# Fitting a nanobody to a GIY-YIG nuclease family protein

This site on a GIY-YIG nuclease family protein from Pseudooceanicola poses a mixed chemical problem. Its strands carry hydrophobic side chains, while the neighboring loops present aspartates and polar backbone. A binder has to cover the first without leaving the second stripped of water and short of partners.

Target sequence: MTDMIDFPLDTKADGTLAHAGTSLRFTLLDSLDQLPDHGGLYVLLGSDPEGLKPLAFGATHSLSRLTRGSDFAAALREGFYAVGIAPAPHGAGAQEIVRALGRRHRAPINTRQEALRAIEAAQLPAEVPLAAE

Starting nanobody: QVQLAETGGGLVQPGGARTLSCAASESVSRMRLIGWYRQAPGKPRELVAEIFIMLGPNYGDSLKGRFTISRDNAANTVNLQMNNLAPEDTALYYCNAIVVRGGSLYRYWGQGTQVTVSS

Predicted starting complex, target first:
């Protein structure tokens, strides 16, 4: 049984992932024991009454270790039911790809990670006032 | 299109038992998820039990121990054994399934079977 799921990946012109209409194809696994030892991309899927949606997209150097990561722990709390894997594209774009997929498909775990990354990158001084509104 | 047909509903006395069956028009072994929701009048639809291909059975809150879901691949059905039924279990019970088709995930619902527990 080999199910494949496509996720559209619209990229900006000028040096991002692919032409308009490009999709990234993930193979859905039948068991967590099928997670390979090599690197790649993953998608964690959750169920809800309206349908199915991705909880997180990620990249890792070892797919067999993803069950030890924070994405998986969060997904278990959010109705995780399936994992898909895909080869990492050649070149230096794996993290850009998974962040773009997370934004496009509104994956909640990615959204939280984006917010945390933005806070860390701002490197706020102790006394910088933040606009309350 | 996947067609799901529920059977086994009806009137049952408190403390009684009943088995619901869901027959599918496609192989249940190819479904990423198949299971049961229920809806009582004036209430939202709620999870009863479901089987994930990857993770096995999952049950709604407070139903574990009384309800058991199982897959019968030979009969191509998913069955819900309900024990120790109470009036609060009165509801329309729906089978549902998730399949992959053409690179997308689709959820299908049956028409439901009524279970009525009379006090």
């Amino acid at each position: 049984m080999t199910d494949m799921i496509d996720f559209p990946l619209d990229t900006k012109a000028d040096g991002t992932l692919a032409h308009a209409g490009t999709s990234l194809r993930f193979t859905l696994l039948d068991s967590l024991d099928q997670l390979p030892d090599h690197g790649g991309l993953y998608v964690l899927l959750g169920s809800d009454p309206e349908g199915l949606k991705p909880l997180a997209f990620g990249a890792t150097h070892s797919l067999s270790r993803l069950t030890r990561g924070s994405d998986f722990a969060a997904a278990l709390r959010e109705g995780f039911y399936a994992v898909g894997i895909a080869p990492a594209p050649h070149g230096a774009g794996a993290q850009e790809i998974v962040r773009a997929l997370g934004r496009r498909h509104r994956a909640p775990i990615n959204t939280r990670q984006e917010a945390l990354r933005a806070i860390e990158a701002a490197q706020l001084p102790a006394e910088v006032p933040l606009a309350a509104e | 299109q996947v067609q799901l047909a529920e059977t086994g509903g009806g009137l049952v006395q408190p403390g009684g038992a009943r088995t619901l069956s869901c027959a599918a028009s496609e192989s249940v072994s190819r479904m990423r998820l198949i299971g049961w929701y229920r809806q009582a009048p004036g209430k939202p639809r709620e999870l009863v039990a479901e089987i994930f291909i990857m993770l096995g059975p999952n049950y709604g809150d407070s139903l574990k121990g009384r309800f058991t879901i199982s897959r019968d691949n030979a009969a191509n059905t998913v069955n819900l054994q309900m024990n120790n039924l109470a009036p609060e279990d009165t509801a329309l019970y729906y089978c549902n399934a998730i399949v992959v088709r053409g690179g997308s995930l689709y959820r299908y619902w049956g028409q439901g079977t009524q279970v009525t527990v009379s006090s």

All structures and binding changes here are computed predictions, not experimental observations. Numbering is sequential along each chain and follows no antibody scheme. Each variant is built on the running best and compared with it.

## 1. I98F

I98F, in CDR3, is predicted to be strongly deleterious. Ile98 rests against target Leu52, but with phenylalanine the model finds no reliable binding mode. The ring may be too large for this space. The starting design remains the running best.

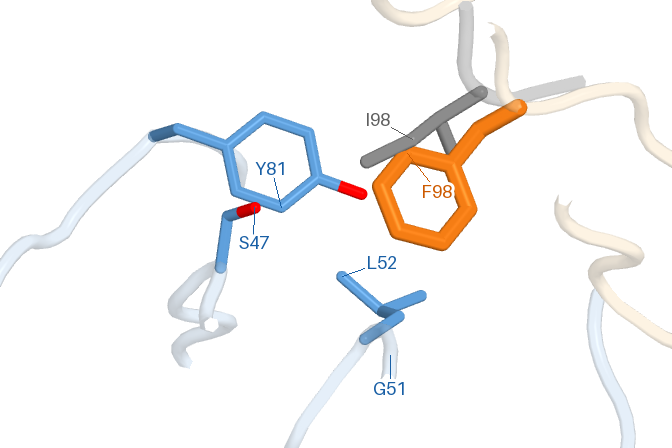
I98F near target Leu52 and Tyr81, with the old side chain gray, the new one orange and target residues blue. These views use one predicted model apiece and draw its polar contacts as dashes; the description keeps to bonds found in a majority of the models.

## 2. F52Y

F52Y, in CDR2, is computed to be favorable and is carried forward. Both rings lie against target Tyr81, and the added hydroxyl shows no new hydrogen bond to the target. Binder Leu105 even loses touch with target Leu52, so the contacts do not explain the gain.

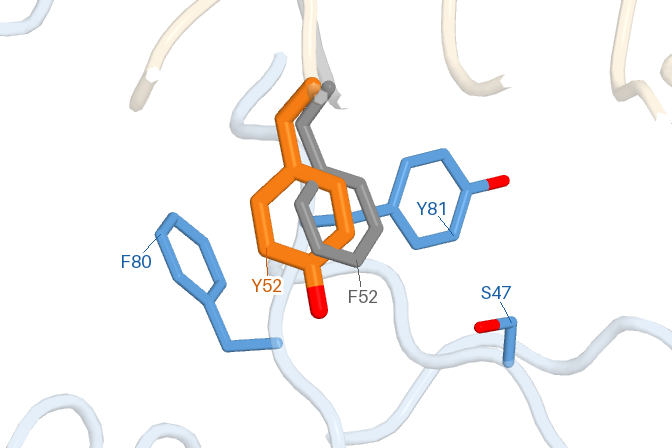
F52Y beside target Ser47, Phe80 and Tyr81.

## 3. L33E/I53K

With L33E in CDR1 and I53K in CDR2, the nanobody is far less likely to bind, by the model. Leu33 originally meets target Tyr81, and Ile53 grazes target Asp30. The variant cannot be placed with confidence and is dropped. Burying a charge beside the tyrosine may be costly, but the two effects are not separated here.

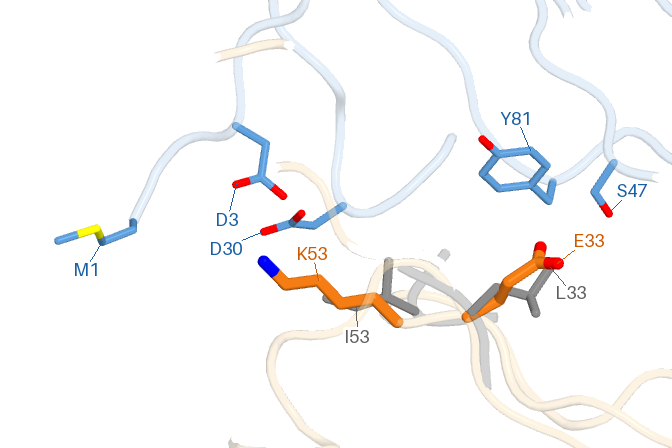
L33E/I53K laid onto the earlier pose, near target Asp3, Asp30 and Tyr81.

## 4. R32W

R32W, in CDR1, is computed to be highly unfavorable. Arg32 forms salt bridges with target Asp3 and Asp30, hydrogen-bonds to the Leu29 backbone and lies against Leu28. Tryptophan has no charge to offer the aspartates, which plausibly explains why no convincing complex emerges. Arginine stays.

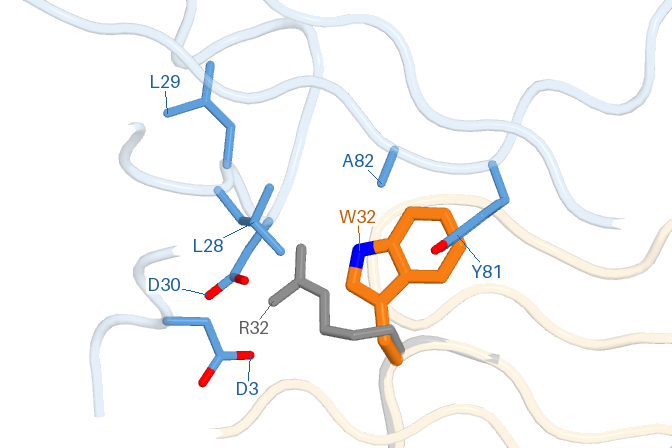
R32W overlaid on the earlier pose, with target Asp3, Leu28, Leu29 and Asp30.

## 5. L105R

The CDR3 mutation L105R is predicted to be strongly deleterious and is not kept. Leu105 sits against target Ile5 and Leu45. Arginine retains Ile5, reaches Phe7 and Leu52 and hydrogen-bonds to the Leu52 backbone, but gives up Leu45. The added contacts probably cannot repay the cost of moving a charge out of water and among hydrophobic side chains.

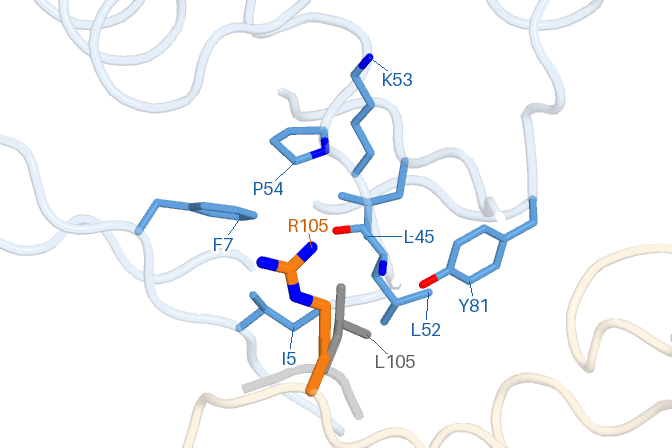
L105R among target Ile5, Phe7, Leu45 and Leu52.

## 6. L105F/Y106W

Together, L105F/Y106W in CDR3 are computed to be unfavorable. Phe105 keeps target Ile5 and Leu45 and adds Leu28 and Leu52, while Trp106 loses the tyrosine's faint contact with Leu52.

Elsewhere, target Tyr81 trades binder Leu33 and Ile98 for Leu55 and a hydrogen bond from Asn58. Ile98 picks up target Gly51, and framework Tyr37 leaves target Pro49. The extra bulk may disturb the surrounding fit, though neither mutation can be blamed alone. Both are discarded.

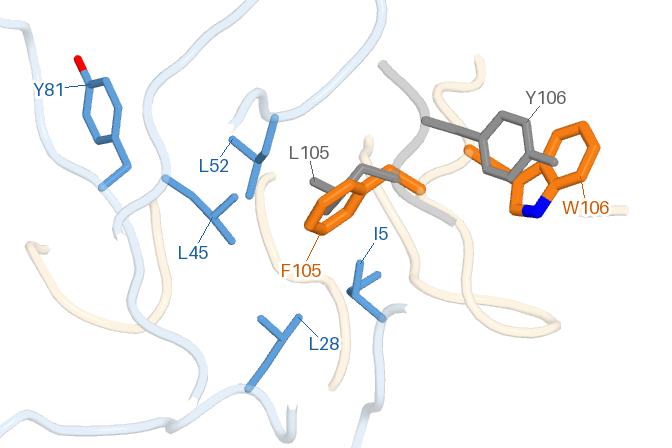
L105F/Y106W with target Ile5, Leu28, Leu45 and Leu52.

## 7. R32K/R107L

R32K/R107L makes binding far less likely, by the model, and is set aside. In the running best, Arg107 of CDR3 hydrogen-bonds to the backbone of target Asp48 and touches Leu52. The variant has no dependable pose. A leucine side chain cannot make that bond, and lysine at 32, although positive, may not span target Asp3 and Asp30 as arginine's broad guanidinium group does. Either loss could be responsible.

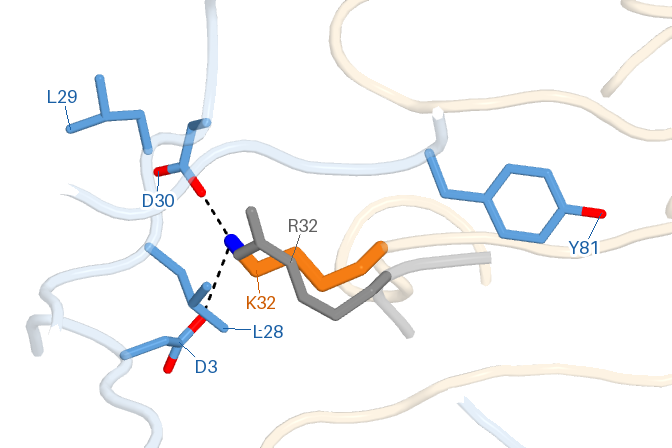
R32K near target Asp3, Leu28, Leu29 and Asp30.

## 8. R32S/L55I

R32S/L55I is predicted to be severely deleterious. Serine is uncharged and probably too short to link target Asp3 and Asp30, while isoleucine changes the shape of the CDR2 side chain lying on target Phe80. The model settles on no clear complex, so their shares of the loss are unknown. Neither is retained.

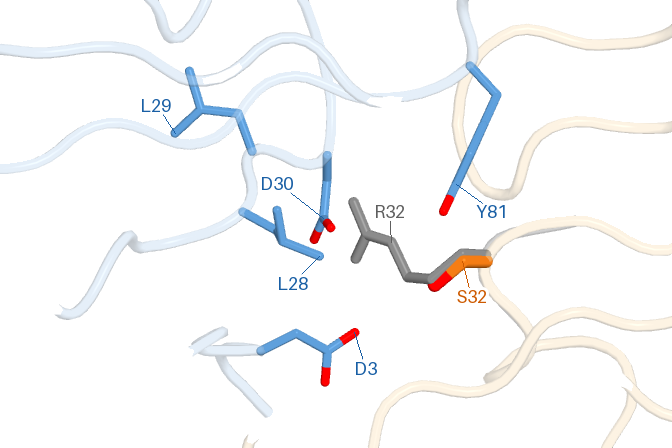
R32S laid onto the earlier pose, beside target Asp3, Leu28 and Asp30.

## 9. S104R

S104R, in CDR3, is predicted to be beneficial and joins F52Y in the running best. Serine and arginine alike only brush target Ile5, although binder Ile53 now sits more firmly against target Asp30. Extra positive charge may suit this aspartate-bearing site, but Arg104 shows no salt bridge to support that idea.

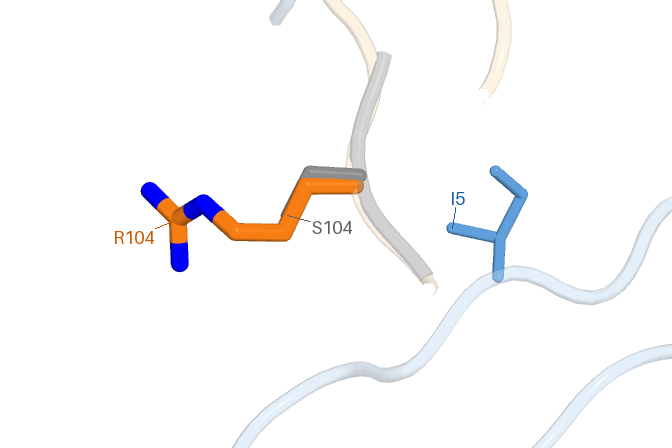
S104R next to target Ile5.

## 10. L33E/I53K

On the background containing Arg104, L33E/I53K is computed to be unfavorable. Glu33 stays against target Tyr81 and adds a hydrogen bond to it, and Lys53 adds a salt bridge to its contact with target Asp30.

However, the nanobody shifts. CDR3 gains contacts with target Gly51 and Leu52, while binder Arg32, Tyr37 and Met54 lose target Leu28, Pro49 and Leu29, respectively. The new polar bonds seem not to compensate for the displaced packing, and the running best is unchanged.

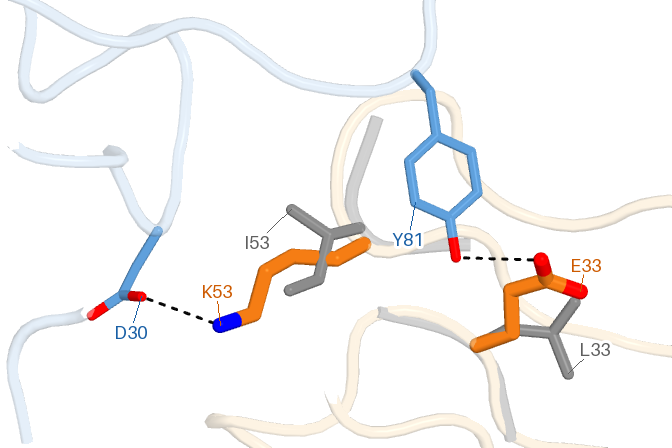
L33E/I53K with target Asp30 and Tyr81, the old binder laid onto the new pose.

## 11. M54L/L105R

The M54L/L105R variant is far less likely to bind, by the model. Met54 of CDR2 normally nestles between target Leu29 to Leu32 and Phe80, Ala82 and Val83, while Leu105 covers target Ile5 and Leu45. No trustworthy pose remains, and the pair is dropped. L105R was strongly deleterious alone in the earlier prediction and may suffice to explain this.

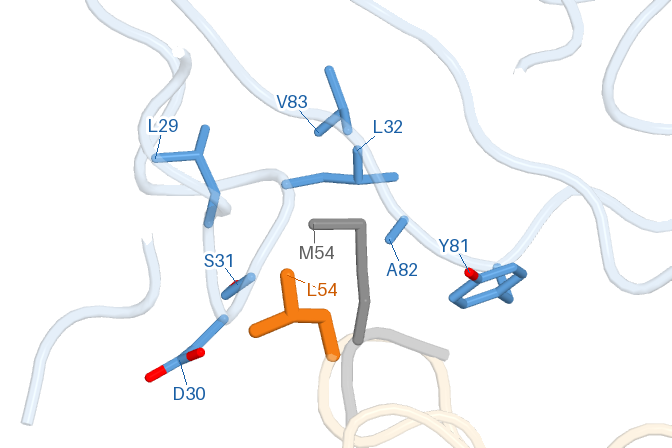
M54L overlaid on the earlier pose, among target Leu29, Leu32, Ala82 and Val83.

## 12. I53K/G103F

I53K/G103F is computed to be favorable, and both mutations enter the running best. In CDR3, Phe103 preserves glycine's backbone-to-backbone hydrogen bond with target Asp6 and lays its ring against Met4, Asp6 and Arg25. Lys53 exchanges isoleucine's packing against target Asp30 for glancing contact with Asp3 and Asp30, and binder Leu55 gains target Tyr81. The benefit could come from the ring, from positive charge near the aspartates, or from both.

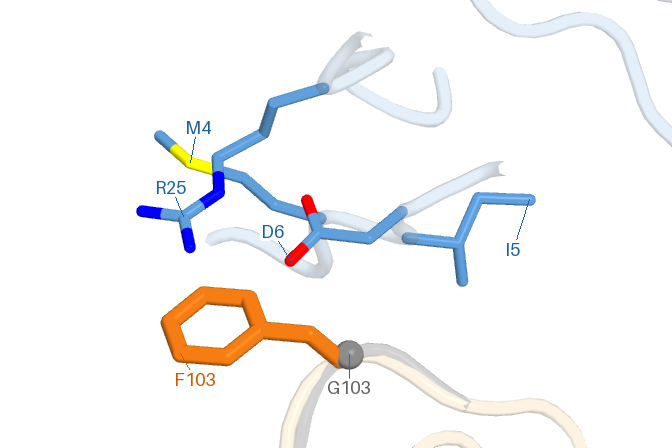
G103F with target Met4, Ile5, Asp6 and Arg25.

## 13. R32H/R107Y

R32H/R107Y is predicted to be strongly deleterious and is rejected. Histidine is shorter than arginine and mostly uncharged, so it is unlikely to sustain the salt bridges to target Asp3 and Asp30. Tyrosine may also miss the bond from Arg107 to the backbone of target Asp48. With no reliable structure for the variant, both explanations remain inferences.

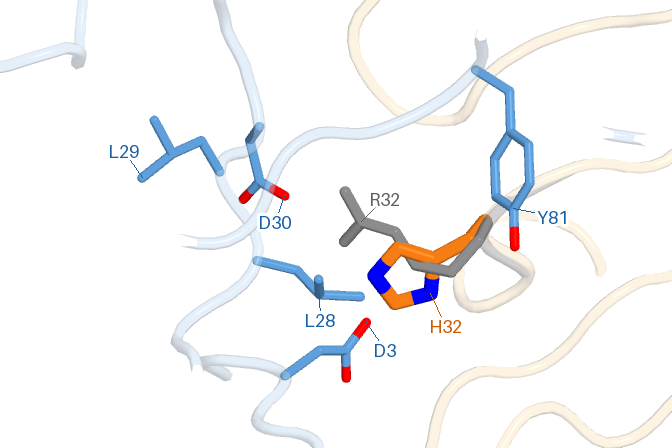
R32H laid onto the earlier pose, near target Asp3, Asp30 and Tyr81.

## 14. M54L

On its own, M54L is predicted to be neutral. Leucine keeps most of methionine's target neighbors but loses Leu29 and Val83, and binder Leu55 slips off target Tyr81. A shorter hydrophobic side chain appears adequate, which further implicates L105R in variant 11. The running best keeps Met54.

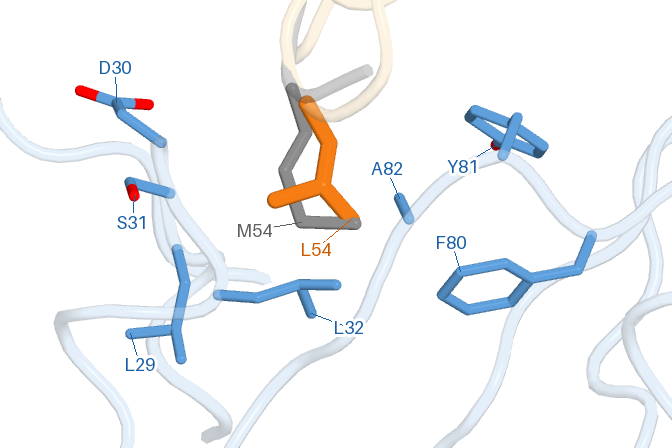
M54L among target Asp30, Ser31, Leu32, Phe80 and Ala82.

## 15. I98Y/L105I

The CDR3 pair I98Y/L105I is computed to be highly unfavorable. Tyr98 replaces packing against target Leu52 and Tyr81 with hydrogen bonds to the backbone of Asp48 and Gly51. Ile105 holds target Ile5 and Leu52 but loses Leu45, and framework Trp109 leaves target Pro49. Bonds to groups that water could already satisfy are probably poor compensation for lost hydrophobic contact. Neither mutation is kept.

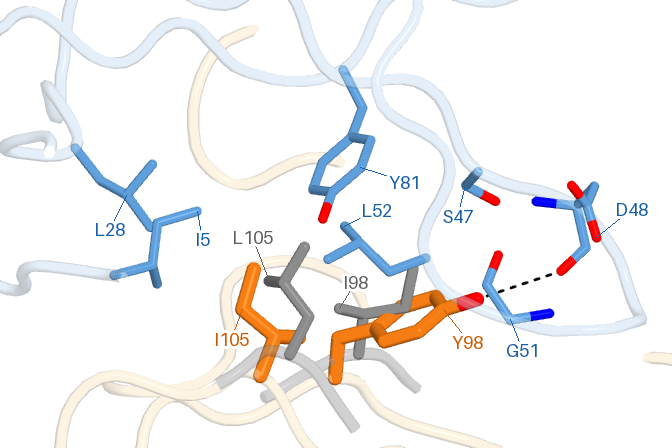
I98Y/L105I with target Ile5, Asp48, Gly51, Leu52 and Tyr81.

## 16. R32W/F103I

With R32W/F103I, binding is far less likely, by the model. The pair removes the charge between target Asp3 and Asp30 and the ring against Met4, Asp6 and Arg25, and no credible complex is found. Given variant 4, R32W could account for this alone. The running best stands.

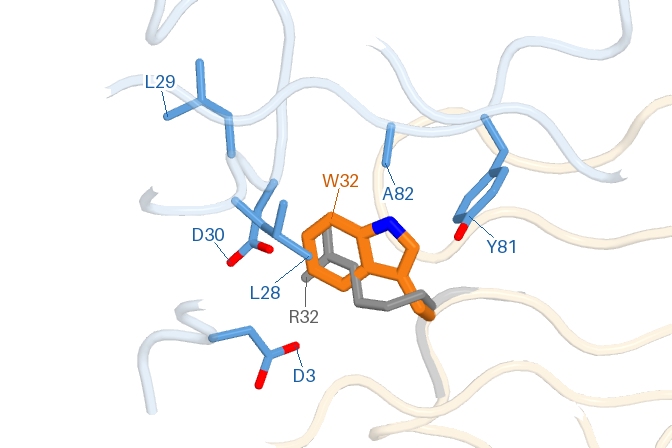
R32W overlaid on the earlier pose, beside target Asp3, Leu28, Asp30 and Tyr81.

## 17. L33M

L33M is predicted to be deleterious and is not adopted. Leu33 touches target Tyr81, whereas methionine makes no lasting target contact, and binder Arg32 loses Tyr81 too. Branched leucine may hold this part of the interface together better than a flexible chain does.

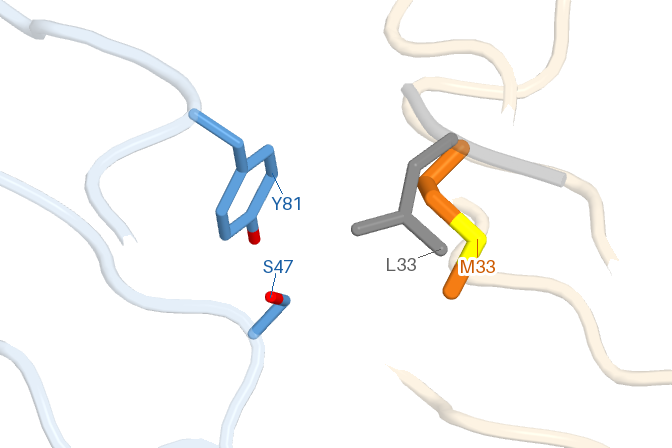
L33M near target Ser47 and Tyr81.

## 18. F103G

The reversion F103G is computed to be neutral, and Phe103 stays. The ring's contacts with target Met4, Asp6 and Arg25 disappear, while the backbone hydrogen bond to Asp6 persists. The ring therefore seems dispensable, which points to I53K as the likelier source of the gain in variant 12.

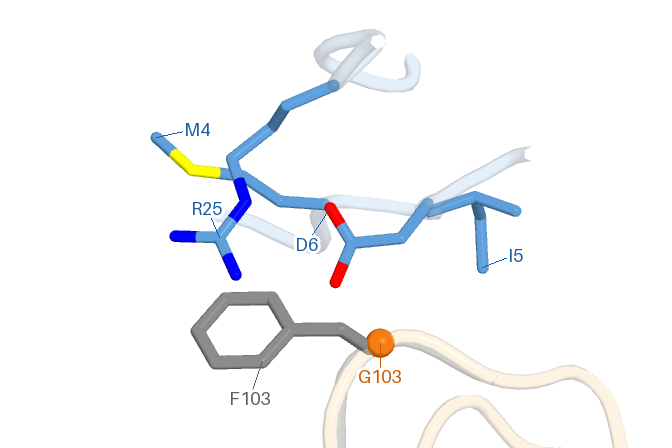
F103G with target Met4, Ile5, Asp6 and Arg25.

## What this target wants from a binder

The best design overall is variant 12, carrying F52Y/I53K/G103F/S104R. By the model, it is far more likely to bind than the starting nanobody, and its interface is predicted with confidence.

Final sequence: QVQLAETGGGLVQPGGARTLSCAASESVSRMRLIGWYRQAPGKPRELVAEIYKMLGPNYGDSLKGRFTISRDNAANTVNLQMNNLAPEDTALYYCNAIVVRGFRLYRYWGQGTQVTVSS

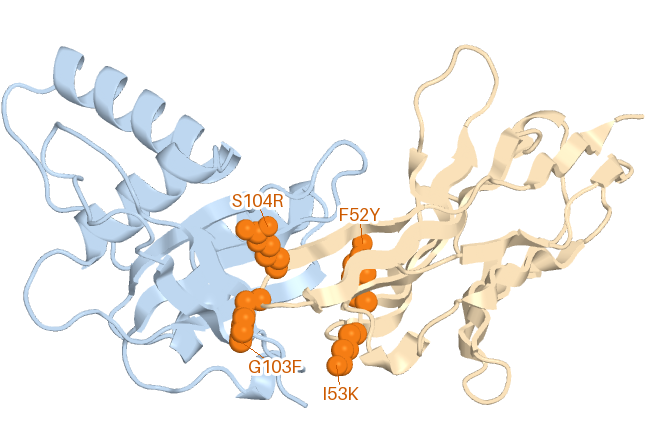
The final complex, with the target pale blue, the binder pale orange and the side chains that differ from the start as orange spheres.

The predictions favor arginine at binder position 32, bridging target Asp3 and Asp30. Every variant that replaces it fares far worse, although only tryptophan is tested alone. They also favor Tyr52 against target Tyr81, and positive side chains at the lightly contacting positions 104 and, probably, 53. Arg107 bonds to the target backbone and seems worth keeping, but its contribution is never isolated.

For the hydrophobic surface, the predictions favor aliphatic side chains that fit closely: Leu33 on target Tyr81, Ile98 on target Leu52 and Tyr81, and Leu105 on target Ile5, Leu45 and Leu52. Position 54 accepts methionine or leucine. Position 103 accepts glycine or phenylalanine, both of which keep the backbone bond to target Asp6.

The model disfavors variants with aromatic rings at 98 or with replacements at 33 or 105, especially charged ones. Additional hydrogen bonds are a poor guide at this site when they come at the expense of existing hydrophobic packing.